Worked problems in antibody design against the TnsD C-terminal domain

The target is the C-terminal domain of the Tn7 transposition protein TnsD, from Gammaproteobacteria.

Target sequence: MHGIKLNLKPKQLNENLKQRIIRLARLGVHRLRISQVCRIGIGSIEQVIASVSGLVEWRKQCHWESKRRCYRVQVQRYRQRCPDALRRDIKADCNAAFFWLYMNDSDWLELALPPPTAARVRR

Starting antibody, heavy chain and then light chain, each numbered sequentially from its first residue: VH: QVQLRESGPGLVKPSQTLSLTCTVSGDSIIVIEYYWNWIRQRPGRGLEWIGYINYRGRTHYNPSLRSRIAISLETAKNQLSLRLSSVSAADTAIYYCARAHYVVIDYEDYAYFDFWGQGTLVTVSS VL: DIQMTQSPSSLSASVGDRVTITCRASHNIKKNVNWYQQKPGKAPKLLIYAASNLQSGVPSRFSGSGSRTDFTLTISSLQPEDFAAYYCQQEQFYMETFGQGTRLEIK

The predicted pose of the binder on its target:
């Protein structure tokens, strides 16, 4: 009973499987999920993705854009729920979104934040 | 003219809850520009931010202490409070309340602790 | 997540000396740095806010400078009452973070 060793090989890459991997990768599916769906090791998934010109860079850009959209929505929804909120409230209550947008999308963040209060304004 | 004063038991037994009150005089605690903070200083150590409560009653806590902290306002008494549960000797410190003042300078927003209480020593001992 | 590193951790100096204390942030915090003085047995006292603005009632021998990640507190001519601990504090991001402090002692 004990000591049964499963001798599992990854599926061999044929052209159909390679194209399926590429199609899923272009849809932005995470490498772990592609590995599960296709029953192929992550190393082979990465090799296939790397073999397609520009796909690695395109996936990085798509993931970046998806993050940007998600964090922008978090700030916008917070402002809708709390229309009298100060910039400092958004810094605290949407901290992950604020931090990411500050580092990666600062021009949008500045326009999306409520204007500074009029308590003290200097030029 | 604004004054903050901490009060509470100076001695707390291990595993109990530390409970402090900060009384604010000379101004209201419900002011949009003010954030009310607790800060502590363990013996021979630097300043450690515990958390704050803002004008809306929203709290934010130091992640290292978050599971044990509760900060609240008592607006009728112009007070804020700190409860720190499950204390140990590591919680022996001087505890300060402090007002953070939110301002805008040159189209940027800033905040700083402009008024501090005198501090109260809390010792956690059997 | 944001770390504030002060240098030096302690410093001996004589009355009349020019003293410089530095603070480095792990991330760009613009000018969102404050400086506090704490004398033994007393609460901290605000000296400088927004990197370079002198708080009312603070002597003009204190000044602050810096932006982004590197910040400096300067005492141009040290006085006997300036022997204290000094702390920087960032407020650009959530979780207020103090530097570990600099103890300024008389030589």
């Amino acid at each position: 009973m004990h000591g049964i060793k499963l001798n599992l090989k990854p599926k061999q890459l044929n052209e159909n499987l390679k194209q399926r991997i590429i199609r899923l990768a272009r849809l932005g599916v995470h490498r772990l999920r592609i590995s599960q769906v296709c029953r192929i090791g992550i190393g082979s998934i990465e090799q296939v993705i790397a073999s397609v010109s520009g796909l690695v860079e395109w996936r990085k850009q798509c993931h970046w854009e998806s993050k940007r959209r998600c964090y922008r929505v978090q700030v916008q929804r917070y402002r809708q729920r709390c229309p009298d909120a100060l910039r400092r409230d958004i810094k605290a209550d949407c901290n992950a979104a604020f931090f990411w947008l500050y580092m990666n999308d600062s021009d949008w963040l500045e326009l999306a934040l409520p204007p500074p209060t009029a308590a003290r304004v200097r030029r | 003219q604004v004054q903050l004063r901490e009060s509470g038991p100076g001695l707390v037994k291990p595993s109990q809850t530390l409970s402090l009150t900060c009384t604010v005089s000379g101004d209201s605690i419900i002011v949009i520009e003010y954030y009310w903070n607790w800060i502590r200083q363990r013996p021979g150590r630097g300043l450690e931010w515990i958390g704050y409560i803002n004008y809306r009653g929203r709290t934010h806590y130091n992640p290292s202490l978050r599971s044990r902290i509760a900060i609240s306002l008592e607006t009728a008494k112009n007070q804020l409070s700190l409860r720190l549960s499950s204390v140990s000797a590591a919680d022996t410190a001087i505890y300060y309340c402090a007002r953070a003042h939110y301002v805008v300078i040159d189209y940027e927003d800033y905040a700083y602790f402009d008024f501090w209480g005198q501090g109260t020593l809390v010792t956690v001992s059997s | 997540d944001i770390q504030m590193t002060q240098s030096p951790s302690s410093l001996s100096a004589s009355v009349g000396d020019r003293v410089t204390i530095t603070c480095r942030a792990s991330h760009n915090i613009k000018k969102n740095v404050n400086w506090y003085q704490q004398k033994p047995g007393k609460a901290p006292k605000l000296l400088i806010y927004a990197a370079s603005n002198l708080q009312s009632g603070v002597p003009s021998r204190f000044s602050g400078s810096g932006s982004r990640t590197d910040f400096t507190l300067t005492i141009s001519s040290l006085q006997p009452e300036d022997f204290a601990a000094y702390y920087c504090q960032q407020e650009q991001f959530y979780m207020e973070t103090f530097g570990q402090g600099t103890r300024l002692e008389i030589k």

Every structure here is modelled, and every verdict on binding is a computer's prediction, not a measurement.

Q: In heavy-chain CDR-H3 of the starting antibody, Val104 packs against the target's Pro116 and Thr117, while its neighbor Val103 has no steady target contact. What would you expect of binding if heavy-chain V103P + V104E were applied?

A: Expect much weaker binding, by prediction. The model finds no trustworthy placement for either new residue, so there are no new contacts to read. A likely reason is that Glu104 brings a charge to a spot where a small greasy side chain had been resting, though Pro103 may share the blame.

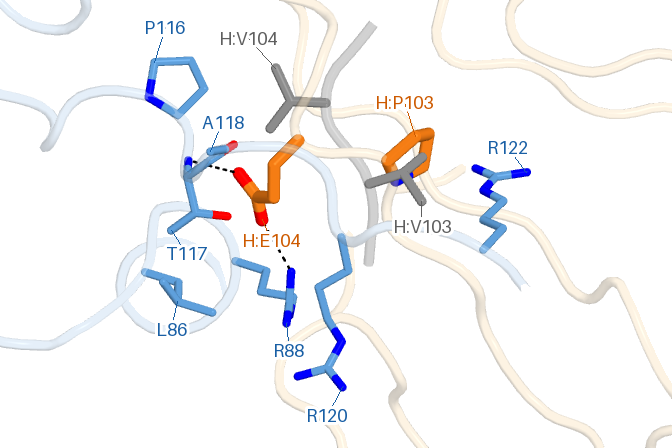
Heavy-chain V103P + V104E near the target's Arg88, Pro116 and Thr117, with old side chains gray, new ones orange and target residues blue. Throughout, dashed lines are the polar contacts of just the one model drawn; the discussion ignores those that don't recur across predictions.

Q: Tyr112, late in heavy-chain CDR-H3, has no steady contact with the target. If we make heavy-chain Y112Q, do we lose affinity?

A: No, predicted affinity rises, and this mutant becomes the incumbent. Gln112 makes no steady target contact either, and heavy-chain Asn54 loses its H-bond to the target's Asp89. The contacts don't explain the gain.

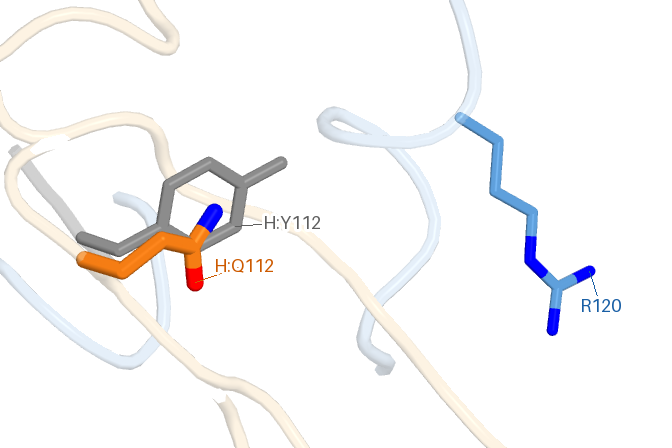
Heavy-chain Y112Q, with the target's Arg120 drawn.

Q: In the incumbent, heavy-chain Glu33 (CDR-H1) packs on the target's Ala119, heavy-chain Tyr102 (CDR-H3) packs on Leu86 and Arg88, and light-chain Met95 (CDR-L3) has no steady contact. True or false: heavy-chain E33D + Y102F + light-chain M95P strengthens binding to the target.

A: True, binding is predicted to improve, and all three mutations are carried forward. Asp33 now packs on Ala119 and Arg120, and its side chain H-bonds to the backbone of Arg120. Phe102 keeps Arg88 but gives up Leu86, and Pro95 still touches nothing steadily. Elsewhere, heavy-chain Arg58 gains an H-bond to Tyr78 and Val104 reaches Ala118, while heavy-chain His60 loses its contacts with Asp93. Asp33's new contacts may help, but the three mutations came together and none can be credited alone.

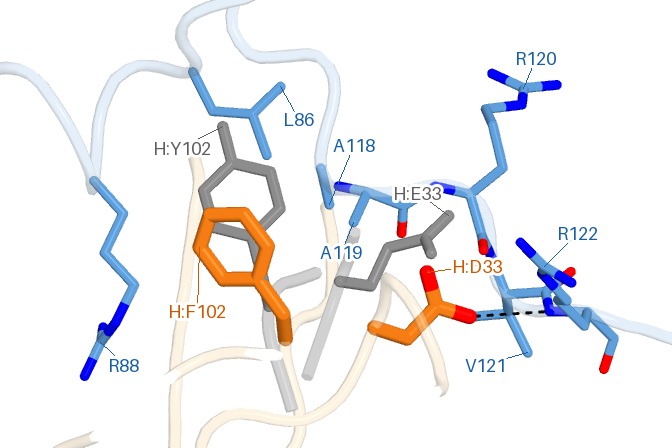
Heavy-chain E33D + Y102F, with target residues including Arg88, Ala119 and Arg120.

Q: Heavy-chain Tyr107 (CDR-H3) grazes the target's Pro116, and light-chain Glu91 (CDR-L3) grazes Lys91. Could you check whether heavy-chain Y107Q + light-chain E91L gives the target a stronger partner than the incumbent?

A: No, a much weaker one, according to the prediction. Neither new residue is placed reliably. Leu91 gives up a negative charge close to a lysine, which may hurt, but the loss of Tyr107's ring cannot be separated from it. The incumbent stays.

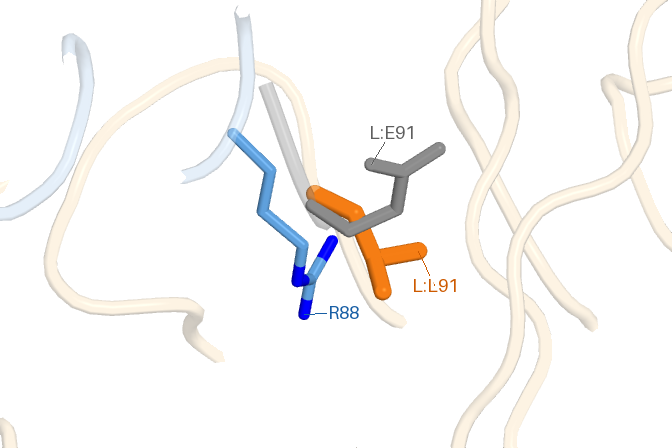
Light-chain E91L, laid onto the earlier design's pose, with the target's Arg88.

Q: Light-chain Asn32, in CDR-L1, lightly touches the target's Lys91. Determine whether binding rises after light-chain N32D.

A: No, it is predicted to fall a long way, and the incumbent is kept. Opposite charges attract, so an aspartate near Lys91 might have looked promising. The model gives Asp32 no dependable position, and the contacts leave the drop unexplained.

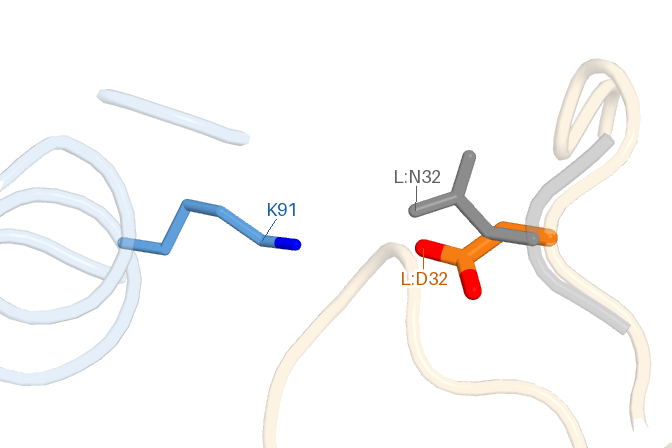
Light-chain N32D beside the target's Lys91.

Q: Light-chain Lys30, also in CDR-L1, lies against the target's Tyr102. What would you expect if light-chain K30S were applied to the incumbent?

A: Expect weaker binding, by prediction, though this is not one of the severe losses. Ser30 only brushes Tyr102, and the backbone H-bond from light-chain Asn28 to Tyr102 disappears. The probable reason is size: serine is too short to cover the tyrosine as lysine did. The incumbent stands.

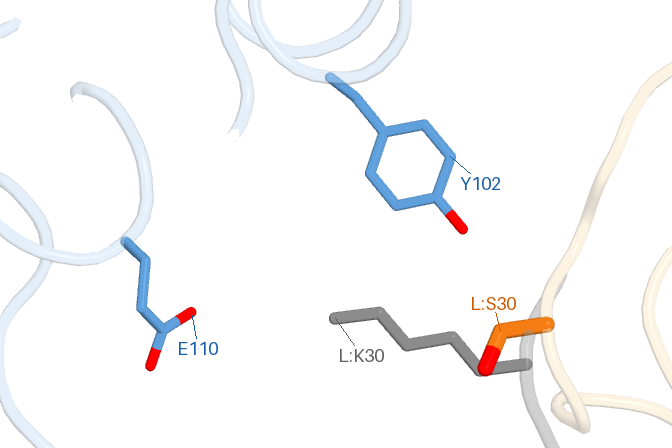
Light-chain K30S, with the target's Tyr102 and Glu110.

Q: Light-chain Glu96, in CDR-L3, has no steady target contact in the incumbent. If we make light-chain E96R, do we lose affinity?

A: Yes, predicted affinity falls sharply, so the mutation is dropped. Arg96 makes no steady contact itself, yet the whole pose shifts. Heavy-chain Arg58 loses its H-bond to Tyr78, and heavy-chain Val104 loses Thr117 and Ala118. Reversing the charge probably suits this surface badly, since the target's Arg87, Arg88 and Lys91 are already positive.

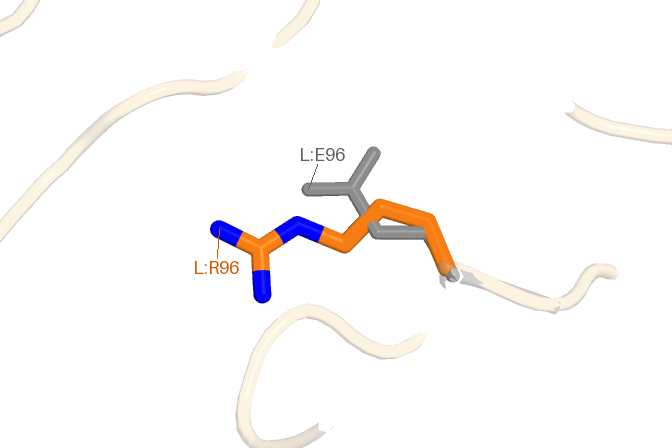
Light-chain E96R, with the old binder laid onto the new pose and no target residue close enough to be drawn.

Q: Heavy-chain Arg56 (CDR-H2) grazes the target's Asp84, and light-chain Ile29 (CDR-L1) grazes Tyr102. Light-chain Gln92 (CDR-L3) does more: it packs on Tyr102 and H-bonds to Lys91 through both its backbone and its side chain. True or false: heavy-chain R56A + light-chain I29T + Q92N strengthens binding to the target.

A: False; binding is predicted to get much weaker, and the incumbent remains. None of the three new residues has a reliable placement. Asparagine is shorter than glutamine and may not reach as Gln92 did, but with three mutations at once that is only a suspicion.

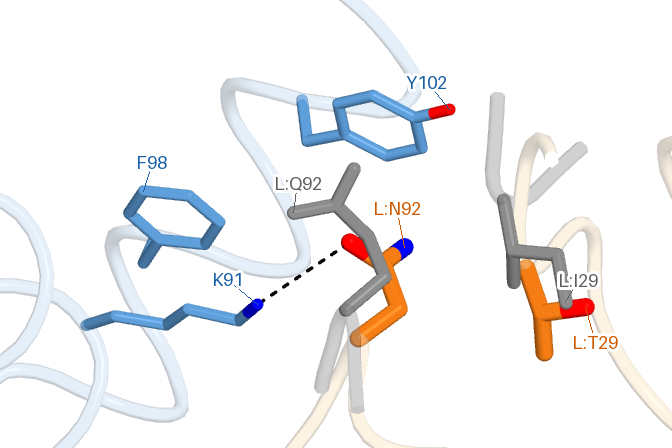
Light-chain I29T + Q92N, with the target's Lys91, Phe98 and Tyr102.

Q: Light-chain Phe93, in CDR-L3, packs on four target residues: Phe98, Phe99, Tyr102 and Met103. Could you check whether light-chain F93M makes a stronger partner than the incumbent?

A: No, a far weaker one is predicted. The model cannot settle on a position for Met93. This mutation was made alone, so the loss belongs to it. Methionine is greasy but has no ring, which suggests that an aromatic side chain matters among these aromatic neighbors. Phe93 is retained.

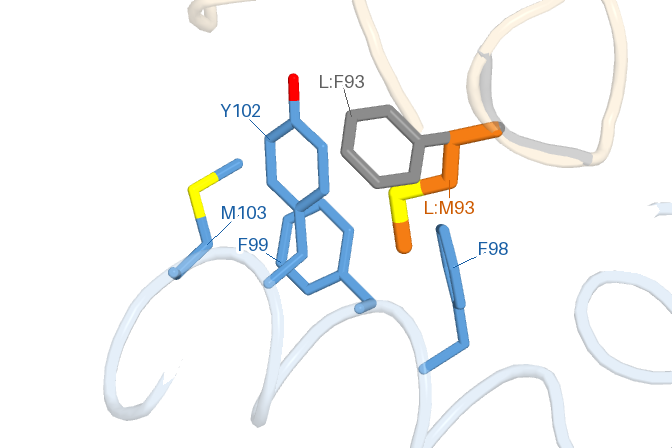
Light-chain F93M, laid onto the earlier design's pose, with the target's Phe98, Phe99, Tyr102 and Met103.

Q: Heavy-chain Asp33 packs on the target's Ala119 and Arg120 and H-bonds to the backbone of Arg120. Heavy-chain Val104 packs on Pro116, Thr117 and Ala118. Light-chain Tyr94 (CDR-L3) packs on Lys91 and Ala92, with a backbone H-bond to Asn95. Determine whether binding rises after heavy-chain D33E + V104Y + light-chain Y94F.

A: No, it is predicted to fall heavily, and the incumbent stays. Glu33 has no steady contact, Tyr104 keeps only Pro116, and Phe94 packs on Asn95 alone. Heavy-chain Tyr35 also loses its H-bond to Asp89. Heavy-chain Tyr52 gains packing on Arg88 and His60 an H-bond to Asp93, which do not make up for it. The larger side chains at 33 and 104 may simply fit less well, but the shares cannot be divided.

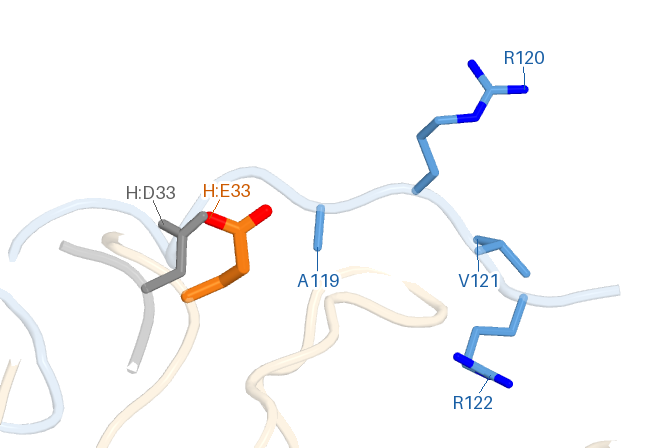
Heavy-chain D33E, with the target's Ala119, Arg120, Val121 and Arg122.

Q: In heavy-chain CDR-H3, His101 has no steady target contact, while Asp109 packs on the target's Arg87 and Pro116. What would you expect if heavy-chain H101Y + D109E were applied?

A: Expect stronger binding, by prediction; this mutant becomes the incumbent. Tyr101 now packs on Ala119. Glu109 packs on Arg87, Arg88 and Pro116, forms a salt bridge with Arg88, and H-bonds through its side chain to the backbone of Thr117. Heavy-chain Tyr107 also settles on Pro115 and Pro116, and Phe102 gains a backbone-to-backbone H-bond with Ala119. Glutamate's extra length may help it meet Arg88, though Tyr101 could contribute as well.

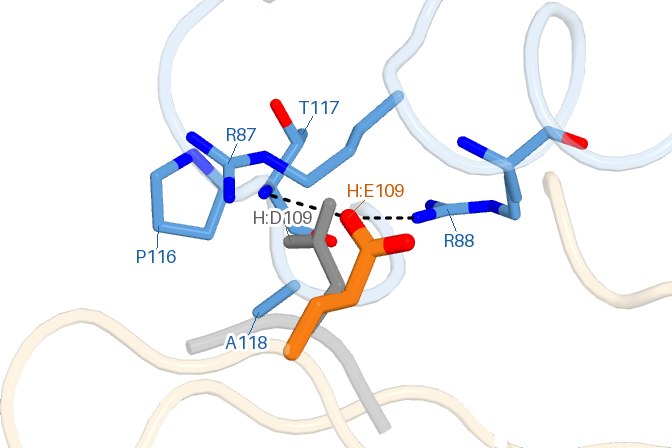
Heavy-chain D109E, with target residues including Arg87, Arg88, Pro116 and Thr117.

Q: Heavy-chain Arg56 now has no steady target contact, while heavy-chain Tyr107 packs on the target's Pro115 and Pro116. If we make heavy-chain R56E + Y107W, do we lose affinity?

A: Yes, a large loss is predicted, and neither mutation is kept. Both new residues lack a dependable placement. Tryptophan may be too bulky beside the prolines, but the charge reversal at 56 arrived with it, so the cause stays open.

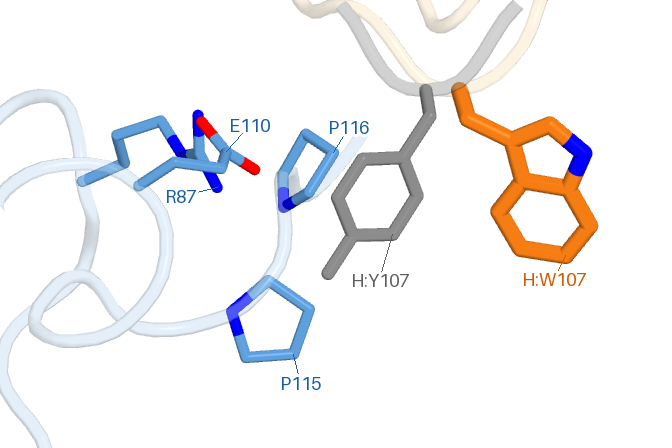
Heavy-chain Y107W, laid onto the earlier design's pose, with the target's Arg87, Glu110, Pro115 and Pro116.

Q: Asp33 and Tyr107 of the heavy chain hold the contacts already described, and light-chain Gln92 H-bonds to the target's Lys91 and Tyr102 while packing on Tyr102. True or false: heavy-chain D33S + Y107S + light-chain Q92M strengthens binding to the target.

A: False; binding is predicted to get weaker. Ser33 keeps Arg120 but loses Ala119 and the H-bond, Ser107 just touches Pro116, and Met92 keeps its backbone H-bond to Lys91 and its packing but no side-chain H-bonds. Heavy-chain Tyr101 gains Val121, while Glu109 loses Pro116. The smaller or less polar replacements probably hold less, with no single culprit identified. The incumbent remains.

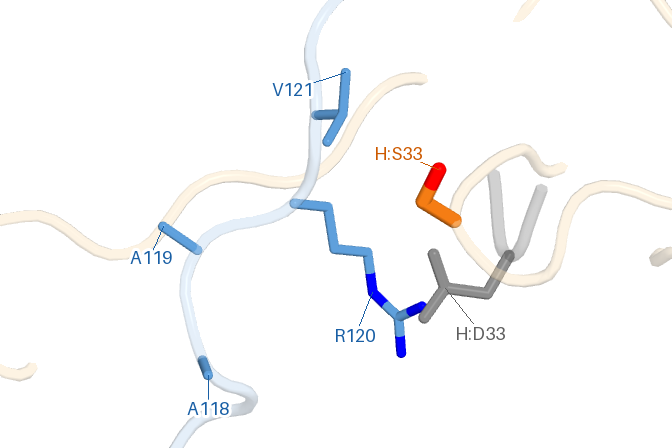
Heavy-chain D33S, with the target's Ala118, Ala119, Arg120 and Val121.

Q: Heavy-chain Asn54 (CDR-H2) grazes the target's Asp89, and heavy-chain Tyr107 still packs on Pro115 and Pro116. Could you check whether heavy-chain N54G + Y107D gives a stronger partner than the incumbent?

A: No, a roughly equivalent one is predicted, so the incumbent is kept. Gly54 has no steady contact and Asp107 only skims Pro116. Meanwhile, heavy-chain Asp33 gains a salt bridge with Arg120, which may offset the lost packing.

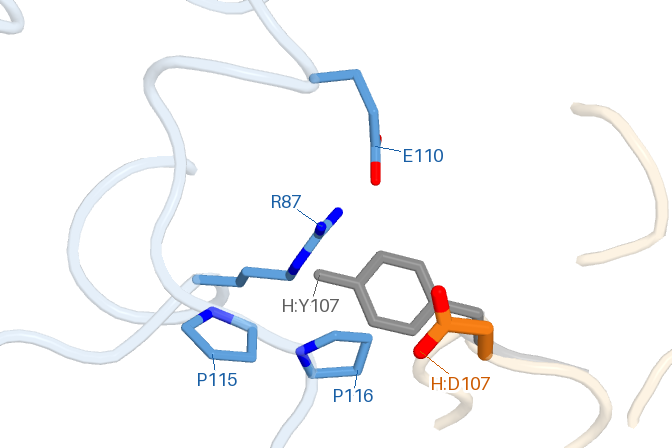
Heavy-chain Y107D, with the target's Arg87, Glu110, Pro115 and Pro116.

Q: Heavy-chain Asp33 sits on the target's Ala119 and Arg120 with its H-bond to the backbone of Arg120, and light-chain Phe93 packs on Phe98, Phe99, Tyr102 and Met103. Determine whether binding rises after heavy-chain D33Y + light-chain F93L.

A: No, it is predicted to drop severely. Tyr33 packs on Thr117, Ala119 and Arg120 but loses the H-bond, and Leu93 keeps all its neighbors except Met103. Light-chain His27 and Lys30 lose their packing on Phe99 and Tyr102. Leucine, like methionine, has no aromatic ring, which may matter here, but Tyr33 could be equally at fault. The incumbent stays.

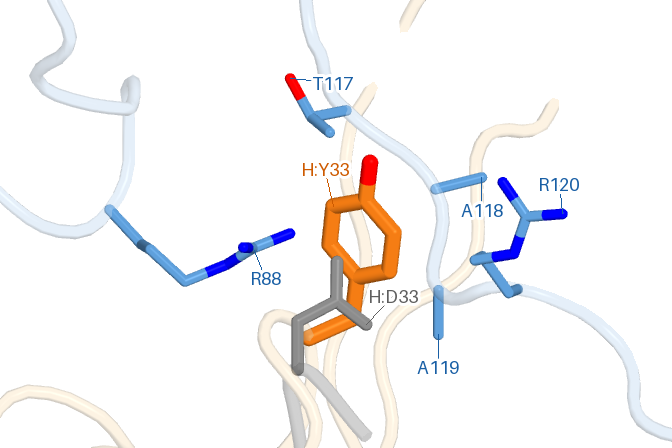
Heavy-chain D33Y, with target residues including Thr117, Ala119 and Arg120.

Q: Heavy-chain Phe102 packs on the target's Arg88 and Ala118 and shares a backbone-to-backbone H-bond with Ala119. What would you expect if heavy-chain F102I were applied?

A: Expect roughly unchanged binding, by prediction, and no replacement of the incumbent. Ile102 keeps Arg88 and the backbone H-bond but loses Ala118. Heavy-chain Glu109 loses its salt bridge with Arg88 while light-chain Glu91 gains one, so the exchange may come out even.

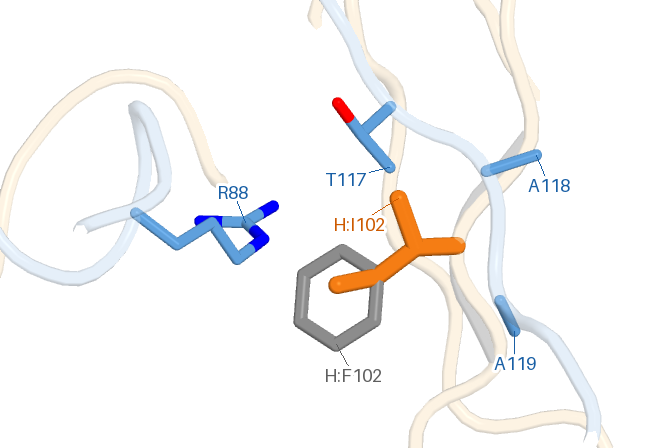
Heavy-chain F102I, with the target's Arg88, Thr117, Ala118 and Ala119.

The overall best is therefore the mutant that brought in heavy-chain H101Y + D109E, on top of heavy-chain E33D, Y102F and Y112Q and light-chain M95P. It is predicted to bind far better than the starting antibody, with moderate confidence in its modelled interface.

Final antibody, heavy chain and then light chain: VH: QVQLRESGPGLVKPSQTLSLTCTVSGDSIIVIDYYWNWIRQRPGRGLEWIGYINYRGRTHYNPSLRSRIAISLETAKNQLSLRLSSVSAADTAIYYCARAYFVVIDYEEYAQFDFWGQGTLVTVSS VL: DIQMTQSPSSLSASVGDRVTITCRASHNIKKNVNWYQQKPGKAPKLLIYAASNLQSGVPSRFSGSGSRTDFTLTISSLQPEDFAAYYCQQEQFYPETFGQGTRLEIK

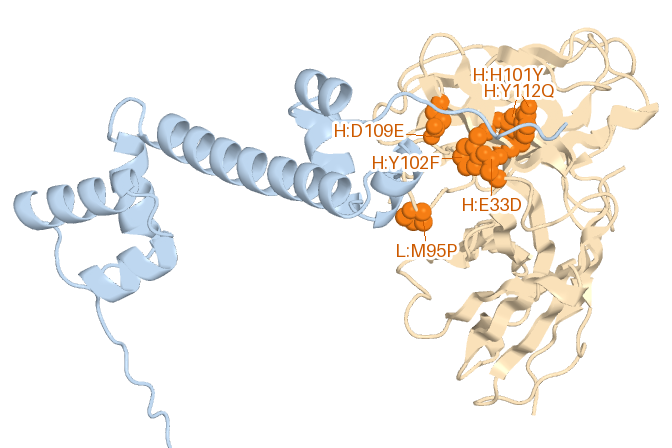
The whole final complex, with the target pale blue, the binder pale orange, and side chains that differ from the start as orange spheres.

What does this target want from a binder? The predictions favor an aromatic ring at light-chain 93, facing Phe98, Phe99 and Tyr102; this is the clearest lesson, because methionine fails there on its own. They favor a long side chain such as lysine at light-chain 30, over Tyr102. Glutamine at light-chain 92 looks useful for Lys91 and Tyr102, though its replacements were never tried alone.

On the heavy chain, Asp33 looks well sized for Ala119 and Arg120, and a small greasy Val104 seems to suit Pro116 to Ala118; both readings rest on combined mutations. Glu109 is favored near Arg87 and Arg88, with the same caution. Position 102 accepts phenylalanine or isoleucine. Position 107 is less clear: tyrosine packs on the prolines, yet aspartate holds level alongside N54G.

Avoid adding positive charge at light-chain 96, and avoid N32D in the light chain even though its charge looks suitable on paper. Mutations with no direct contact, such as Y112Q, can still shift the prediction, so contacts alone are an incomplete guide.